# Editing a minibinder against a Fis family transcriptional regulator

A lone tryptophan near the target's N-terminus was the most distinctive residue of the site. The target was a Fis family transcriptional regulator from Nesterenkonia, possibly just one domain of it, and its partner was a 91-residue minibinder. All structures and outcomes here were computed predictions, not laboratory measurements.

Target sequence: MRWEALFADLETQLEAAQTAEFNAALAEASRLEASRVEFAERLRAHRHRELGLHVWGGQRLDVRIEAVGSDWLSGALPQHSVLVPLRSILAVEGMARAAARSEPSAARRRLGIMAPLRSLARDRAQVSVIGVHGLLAAGLIATAGRDFVDIVPVSAEGRSRADAGRAARTIPLHAVAWFRGEGPDLD

Starting binder: SAAIVRRVNDRLLELAEEVGVVPPPATVPIDFDVYDEIVAEIRRKNARMAELEARLGPAAEDDPEYQRLMREQIELFLRRVRIMQAIEASS

Computed backbone of the complex, before any changes:
């Protein structure tokens, strides 16, 4: 069987079956993502500067920007490290007009929020997960999935794997306003 | 167009049974980033299969990499069709 030719024919058939509505939905999703990239680029130009971030839940965070990925930023408050999904940011105060040149970091620019979450999990950082109505969970990151995070309370640390799993709280990432580091800054 | 997608799906299920590929779940979340990744991967794997066919000719069908790519393609095409059907059902 000439499998390559078969798959090429199936590809052609599926492309022909894609409707104008399907293609419009795909183009709209791509346009929304491009808008987020532009905002992230402007934030990236403020690296090492302090910005006022208004996030879900009516909180204002005075954050010194340290890193900006494709859908997140990390930085510092006076007493804590923070990780903020860009989608939770409602407004930003203090952005400079003249910050036209951002440092090129293609690798970091493309990293999604799973990268810093996995780093925090590897480093066993204690975090508080903050949602629109307050604290959602606090503890160690056990699992950082594509669209969720499992948090295990520190009190469950050292128990059997099954017991720790039953103590875990699974938080969908869409519910998270921001993460607060409870220990020393992790770089 | 819905008829085309159903026909492609039926053909892919026949192929999956023939070669021992377990079909993916029928219900999938709509995720356009995943859809774009699947389409890009399909194209990369088909290009690689074309390279193997050009180098090996008829012997490509016995090549372990070619056989692996063929099975992976059936799975990827089924995932693509599932997303297309989910989007169509949601409109």
């Amino acid at each position: 069987m000439r499998w390559e030719a078969l798959f090429a024919d199936l590809e052609t058939q599926l492309e022909a079956a894609q409707t104008a509505e399907f293609n419009a939905a795909l183009a709209e999703a791509s346009r929304l993502e491009a808008s987020r990239v532009e905002f992230a680029e402007r934030l990236r130009a403020h690296r090492h500067r302090e910005l006022g971030l208004h996030v879900w839940g009516g909180q204002r965070l005075d954050v010194r920007i340290e890193a900006v990925g494709s859908d997140w930023l990390s930085g510092a408050l006076p007493q804590h490290s923070v990780l903020v999904p860009l989608r939770s940011i409602l407004a930003v105060e203090g952005m400079a007009r003249a910050a036209a040149r951002s440092e090129p970091s293609a690798a970091r620019r493309r990293l999604g929020i799973m990268a810093p979450l996995r780093s925090l999990a590897r480093d066993r950082a204690q975090v508080s997960v903050i949602g629109v109505h307050g604290l959602l969970a606090a503890g160690l990151i056990a699992t950082a999935g594509r669209d969720f995070v499992d948090i295990v309370p520190v009190s469950a640390e050292g128990r059997s794997r099954a017991d720790a799993g039953r103590a875990a709280r699974t938080i969908p990432l869409h519910a998270v306003a921001w993460f607060r580091g409870e220990g020393p800054d992790l770089d | 167009s819905a008829a085309i997608v159903r026909r492609v799906n039926d053909r892919l299920l026949e192929l999956a049974e023939e070669v021992g590929v377990v079909p993916p779940p029928a219900t999938v979340p709509i995720d356009f980033d995943v859809y774009d990744e699947i389409v890009a991967e399909i194209r990369r794997k088909n290009a690689r299969m074309a390279e193997l066919e050009a180098r090996l000719g008829p012997a490509a069908e016995d090549d372990p990499e070619y056989q692996r790519l063929m099975r992976e393609q059936i799975e990827l095409f089924l995932r693509r069709v599932r997303i297309m059907q989910a989007i169509e059902a949601s409109s």

That tryptophan, Trp3, began a hydrophobic stripe that continued along the target's helices through Phe7, Leu10 and Leu14 to Phe22 and Leu26, flanked by the acidic Glu4, Glu11 and Glu15. The binder met this surface mainly with helices 1, 2 and 4. Each round edited the best design so far, called the template, and was compared with it.

## Round 1: histidine in place of Asn46

Asn46, on binder helix 2, lay against the target's Glu4 and hydrogen-bonded to both its side chain and its backbone. With histidine there, predicted binding was essentially unchanged, and the template kept asparagine.

His46 gave up the backbone bond, retained the other and reached the target's Ala8, while binder Glu53 settled against Glu4. These small gains and losses may have cancelled.

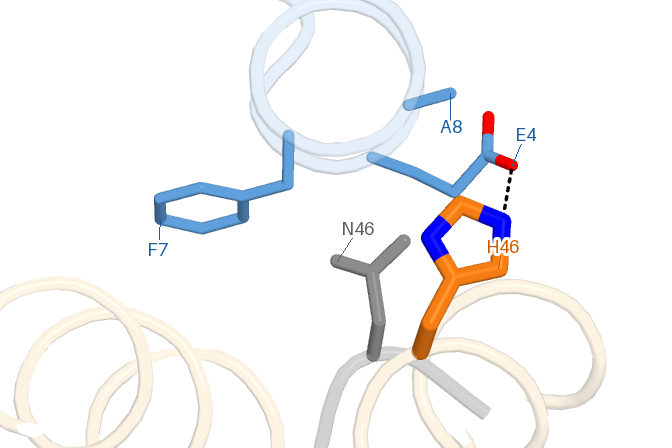
Histidine (orange) in place of Asn46 (gray), with target residues Glu4, Phe7 and Ala8 in blue. The close-ups each come from a single predicted structure, whose polar contacts are dashed; the text follows the consensus of the predictions, so the two can differ.

## Round 2: tryptophan in place of Gln73

Gln73, on binder helix 4, rested against the target's Phe7. Predicted affinity decreased with tryptophan, and the edit was dropped.

The variant could not be placed reliably on the target, so its contacts were unknown. Aromatic rings often pair well, but an indole may have been too large for this space.

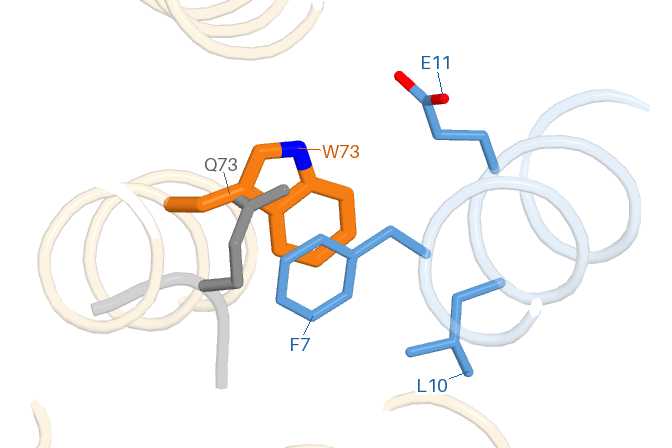
Tryptophan in place of Gln73, near target Phe7, Leu10 and Glu11.

## Round 3: valine in place of Ile87, glutamine in place of Ser91

Ile87, late in binder helix 4, touched the target's Phe22, while the terminal Ser91 had no consistent partner. Together the edits greatly improved predicted binding, and the variant became the template.

Val87 contacted the target's Phe22, Ala25 and Leu26, and Gln91 also met Ala25. A smaller side chain reaching more residues suggested that the helix end could sit closer, although neither edit could be credited alone.

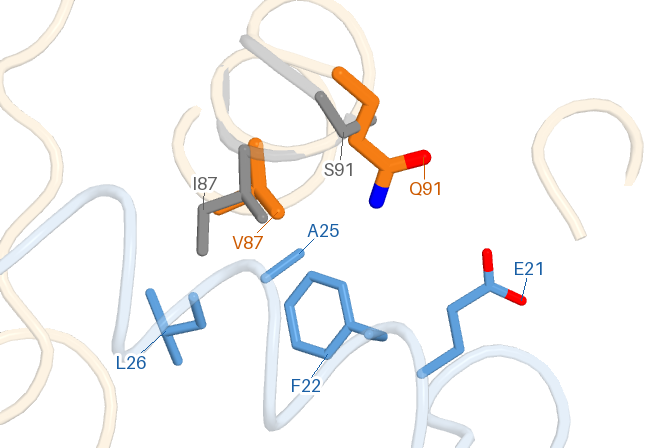
Valine in place of Ile87 and glutamine in place of Ser91, with the old binder overlaid on the new pose beside target Glu21, Phe22, Ala25 and Leu26.

## Round 4: leucine in place of Met84

From binder helix 4, Met84 reached the target's Leu14, Ala17 and Phe22. Leucine brought a large decrease in predicted affinity, so methionine stayed.

Leu84 held only Phe22, and binder Met49 lost contact with the target's Glu4. Methionine's long, flexible chain probably spanned a gap that shorter, branched leucine could not.

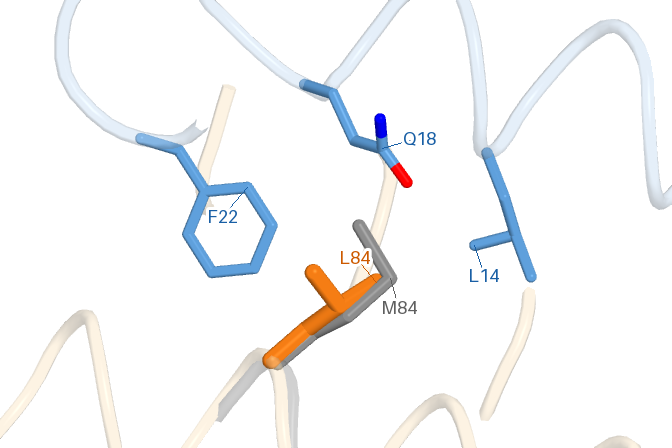
Leucine in place of Met84, with the old binder overlaid on the new pose beside target Leu14, Gln18 and Phe22.

## Round 5: alanine in place of Phe77

Phe77, midway along binder helix 4, lay among the target's Phe7, Leu10, Glu11 and Leu14. Alanine left predicted binding about the same, and the template was retained.

Ala77 made no lasting contact with the target, so the contacts did not explain the tolerance. A residue with many neighbours need not be essential.

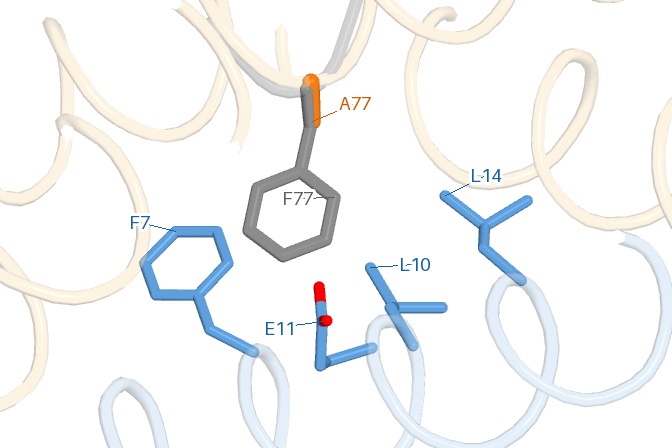
Alanine in place of Phe77, facing target Phe7, Leu10, Glu11 and Leu14.

## Round 6: asparagine in place of Ile74

Ile74, also on binder helix 4, sat against the rings of the target's Trp3 and Phe7. Predicted binding was sharply reduced, and asparagine was not carried forward.

No dependable model of the complex emerged. The likely cost was burying a polar amide against aromatic rings, where it would shed water without finding good hydrogen-bond partners.

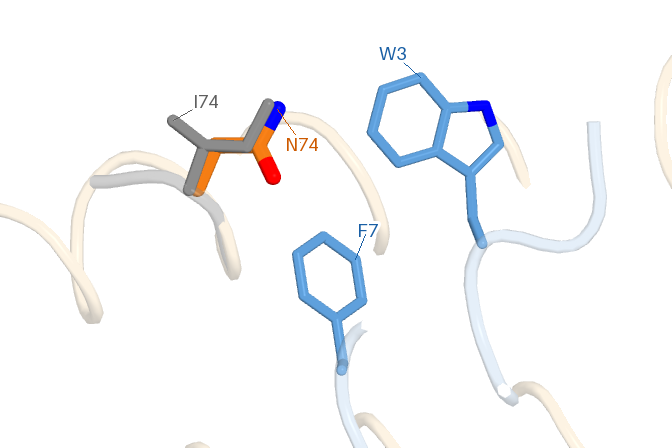
Asparagine in place of Ile74, with the variant overlaid on the template's pose beside target Trp3 and Phe7.

## Round 7: methionine in place of Val8

On binder helix 1, Val8 touched the target's Leu10, Gln13 and Leu14. Predicted affinity held roughly steady, and valine remained.

Met8 reached the same residues, but binder Ile4 lost the target's Gln13 and Ala17, and binder Leu12 lost its Leu10. The longer side chain may have fitted at its neighbours' expense.

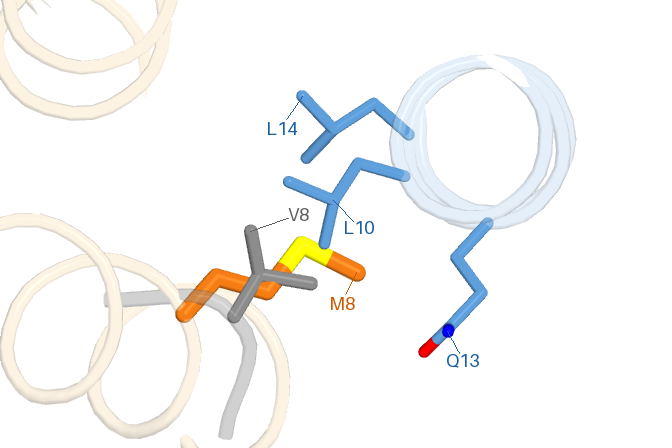
Methionine in place of Val8, with target Leu10, Gln13 and Leu14.

## Round 8: leucine in place of Val87

The binder's Val87 occupied the patch formed by the target's Phe22, Ala25 and Leu26. With leucine, predicted affinity decreased steeply, so the template kept valine.

Leu87 touched the same patch, but binder Met84 lost the target's Ala17. Extra bulk may have propped the helix away, which would also fit the poorer showing of the earlier design carrying isoleucine.

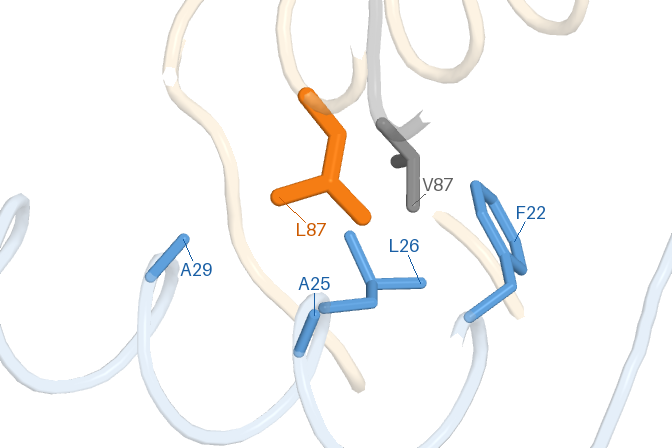
Leucine in place of Val87, with target Phe22, Ala25, Leu26 and Ala29.

## Round 9: arginine in place of Tyr66, aspartate in place of Ser90

Both edits fell on binder helix 4. Tyr66 leaned on the target's Trp3 and hydrogen-bonded to its Glu4 backbone, whereas Ser90 only grazed its Ala29. Predicted binding was reduced, and both edits were set aside.

Arg66 formed a salt bridge with Glu4 and a hydrogen bond to the target's Met1 backbone, but no longer covered Trp3. Asp90 remained marginal, and binder Glu53 replaced Ala50 against Glu4. Lost aromatic packing plausibly outweighed the new polar bonds, though the two edits were not separated.

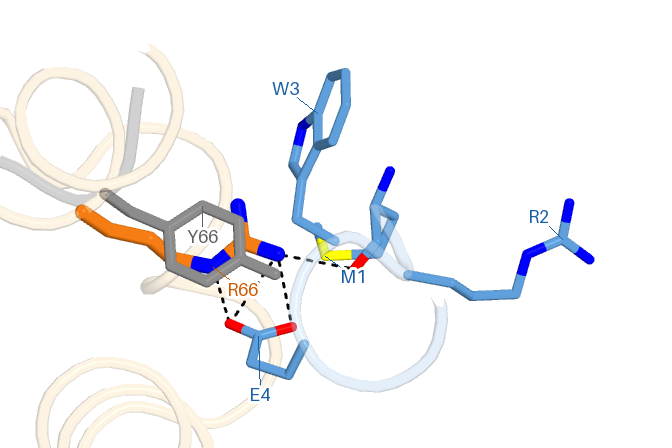
Arginine in place of Tyr66, with target Met1, Arg2, Trp3 and Glu4.

## Round 10: methionine in place of Asp31, isoleucine in place of Met84

Asp31, in the binder loop before helix 2, brushed the target's Ser30, while Met84 spanned its Leu14, Ala17 and Phe22. The pair caused a large decrease in predicted affinity and was discarded.

The binder's placement became uncertain. Isoleucine may have lacked reach at position 84, as leucine seemed to, but the loop edit could also have been responsible.

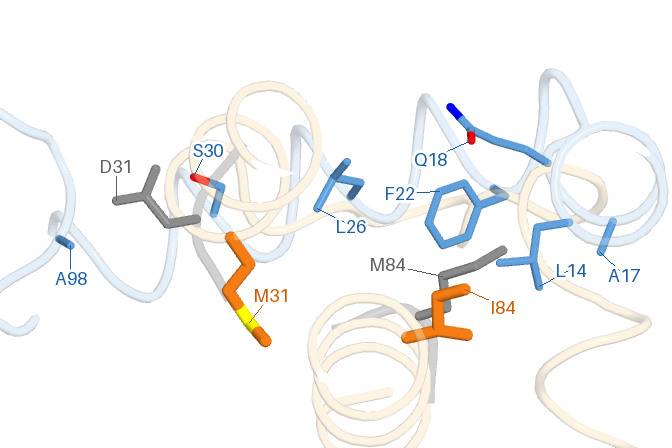
Methionine in place of Asp31 and isoleucine in place of Met84, overlaid on the template's pose near target Leu14, Ala17, Phe22 and Ser30.

## Round 11: leucine in place of Ile83

Ile83, on binder helix 4, made only glancing contact with the target's Leu26. Predicted affinity increased, and leucine entered the template.

Leu83 had no regular target partner, so direct contacts did not account for the gain. Leucine suits helices better than β-branched isoleucine and may have helped the binder's own structure.

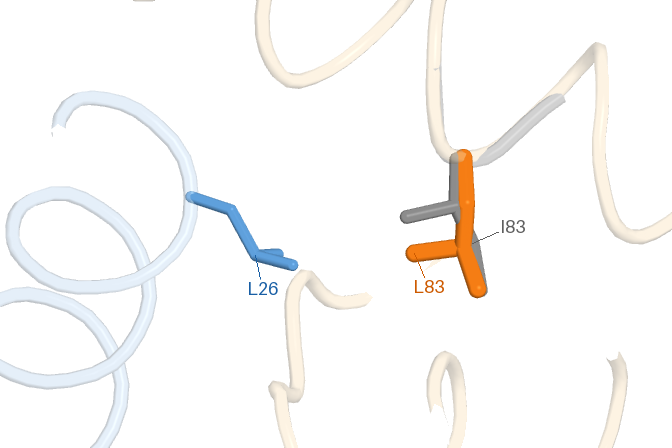
Leucine in place of Ile83, near target Leu26.

## Round 12: leucine in place of Asp31

This time the binder's Asp31, still just skimming the target's Ser30, was edited alone. Predicted binding was greatly reduced, and aspartate stayed.

The variant had no trustworthy pose to inspect. Aspartate just before a helix often caps its exposed backbone amides, so a hydrophobic replacement may have unsettled helix 2. Methionine in round 10 could have done likewise.

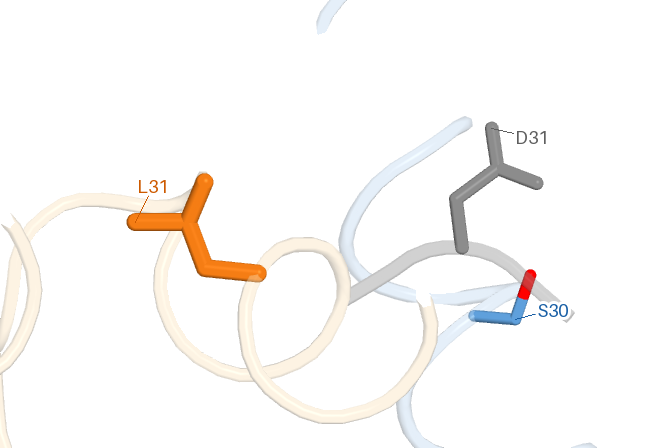
Leucine in place of Asp31, with the variant overlaid on the template's pose beside target Ser30.

## Round 13: glutamate in place of Phe32

At the start of binder helix 2, Phe32 touched the target's Leu26 and made a backbone hydrogen bond to its Ser30. Glutamate improved predicted binding, giving a new template.

Glu32 preserved both interactions, added the target's Ala27 and formed a salt bridge with Arg97 in a target loop. Binder Leu15 also gained the target's Met1. Glutamate's methylene groups apparently supplied enough packing while its carboxylate found a complementary charge.

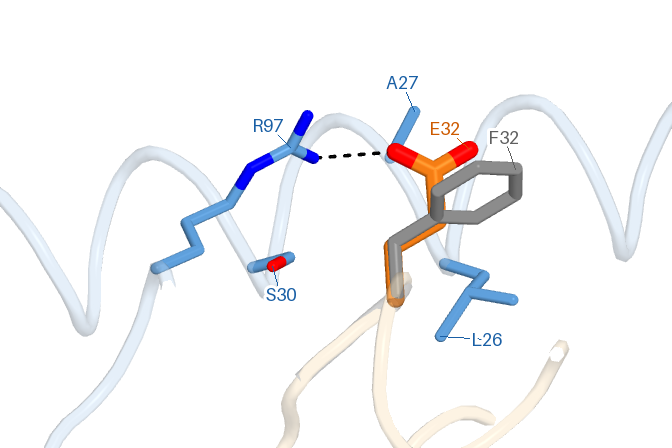
Glutamate in place of Phe32, with the old binder overlaid on the new pose beside target Leu26, Ala27, Ser30 and Arg97.

## Round 14: tryptophan in place of Phe77

The binder's Phe77 still faced the target's Phe7, Leu10, Glu11 and Leu14. Predicted affinity decreased with tryptophan, and phenylalanine was kept.

Trp77 met the same residues and binder Met84 gained Leu14, but on helix 1, Ile4 and Val8 lost the target's Gln13, and Val8 also lost Leu10. Since alanine was tolerated, the likely problem was excess volume displacing that helix.

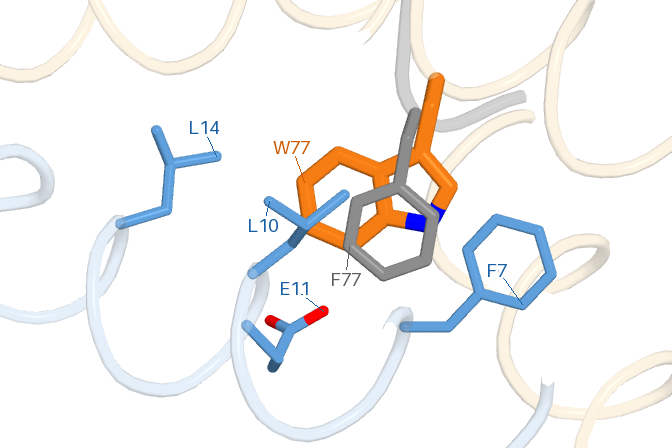
Tryptophan in place of Phe77, among target Phe7, Leu10, Glu11 and Leu14.

## Round 15: isoleucine in place of Leu15

Leu15, on binder helix 1, contacted the target's Met1, Trp3 and Leu6. Predicted binding showed little change, and the template stood.

Ile15 touched only Trp3, which binder Ile74 no longer reached. Those particular contacts apparently counted for little, perhaps because other residues still covered the tryptophan.

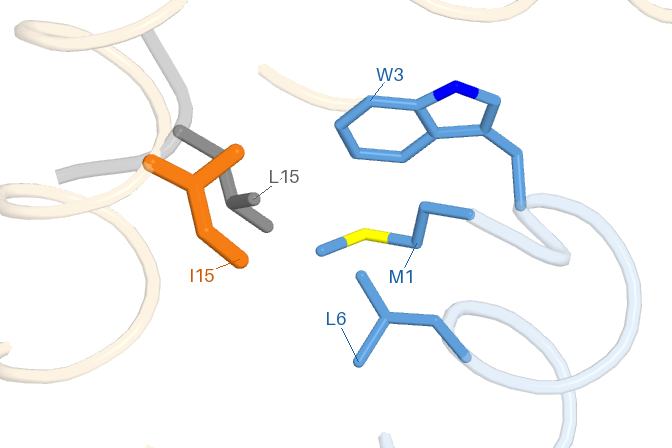
Isoleucine in place of Leu15, with target Met1, Trp3 and Leu6.

## The final template

The best design came from round 13, with predicted binding greatly improved over the start. It carried glutamate in place of Phe32, leucine in place of Ile83, valine in place of Ile87 and glutamine in place of Ser91, and its interface was modelled with confidence.

Final binder: SAAIVRRVNDRLLELAEEVGVVPPPATVPIDEDVYDEIVAEIRRKNARMAELEARLGPAAEDDPEYQRLMREQIELFLRRVRLMQAVEASQ

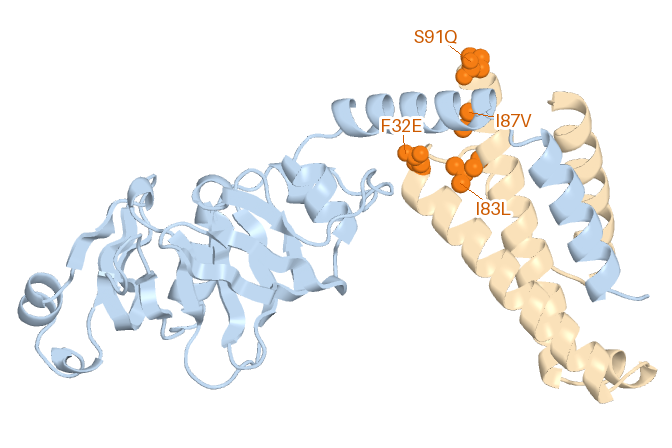
The whole final complex, with the target pale blue, the binder pale orange and the side chains that differ from the start as orange spheres.

## What the predictions favored

The predictions favored closely sized hydrophobic residues on binder helix 4: Ile74 against the target's Trp3 and Phe7, flexible Met84 and compact Val87 around its Phe22, and probably aromatic Tyr66 beside Trp3. Complementary charges bordered this stripe, with binder Glu32 meeting the target's Arg97 and the unedited Arg43 meeting its Glu11 and Glu15. Binder Asp31 and Leu83 were preferred despite little direct contact, possibly for structural reasons.

The substitutions tried at binder positions 8, 15 and 46 made little predicted difference, as did shrinking Phe77. The predictions disfavored tryptophan at 73 or 77, a polar amide at 74, branching at 84, extra bulk at 87 and a hydrophobic residue at 31.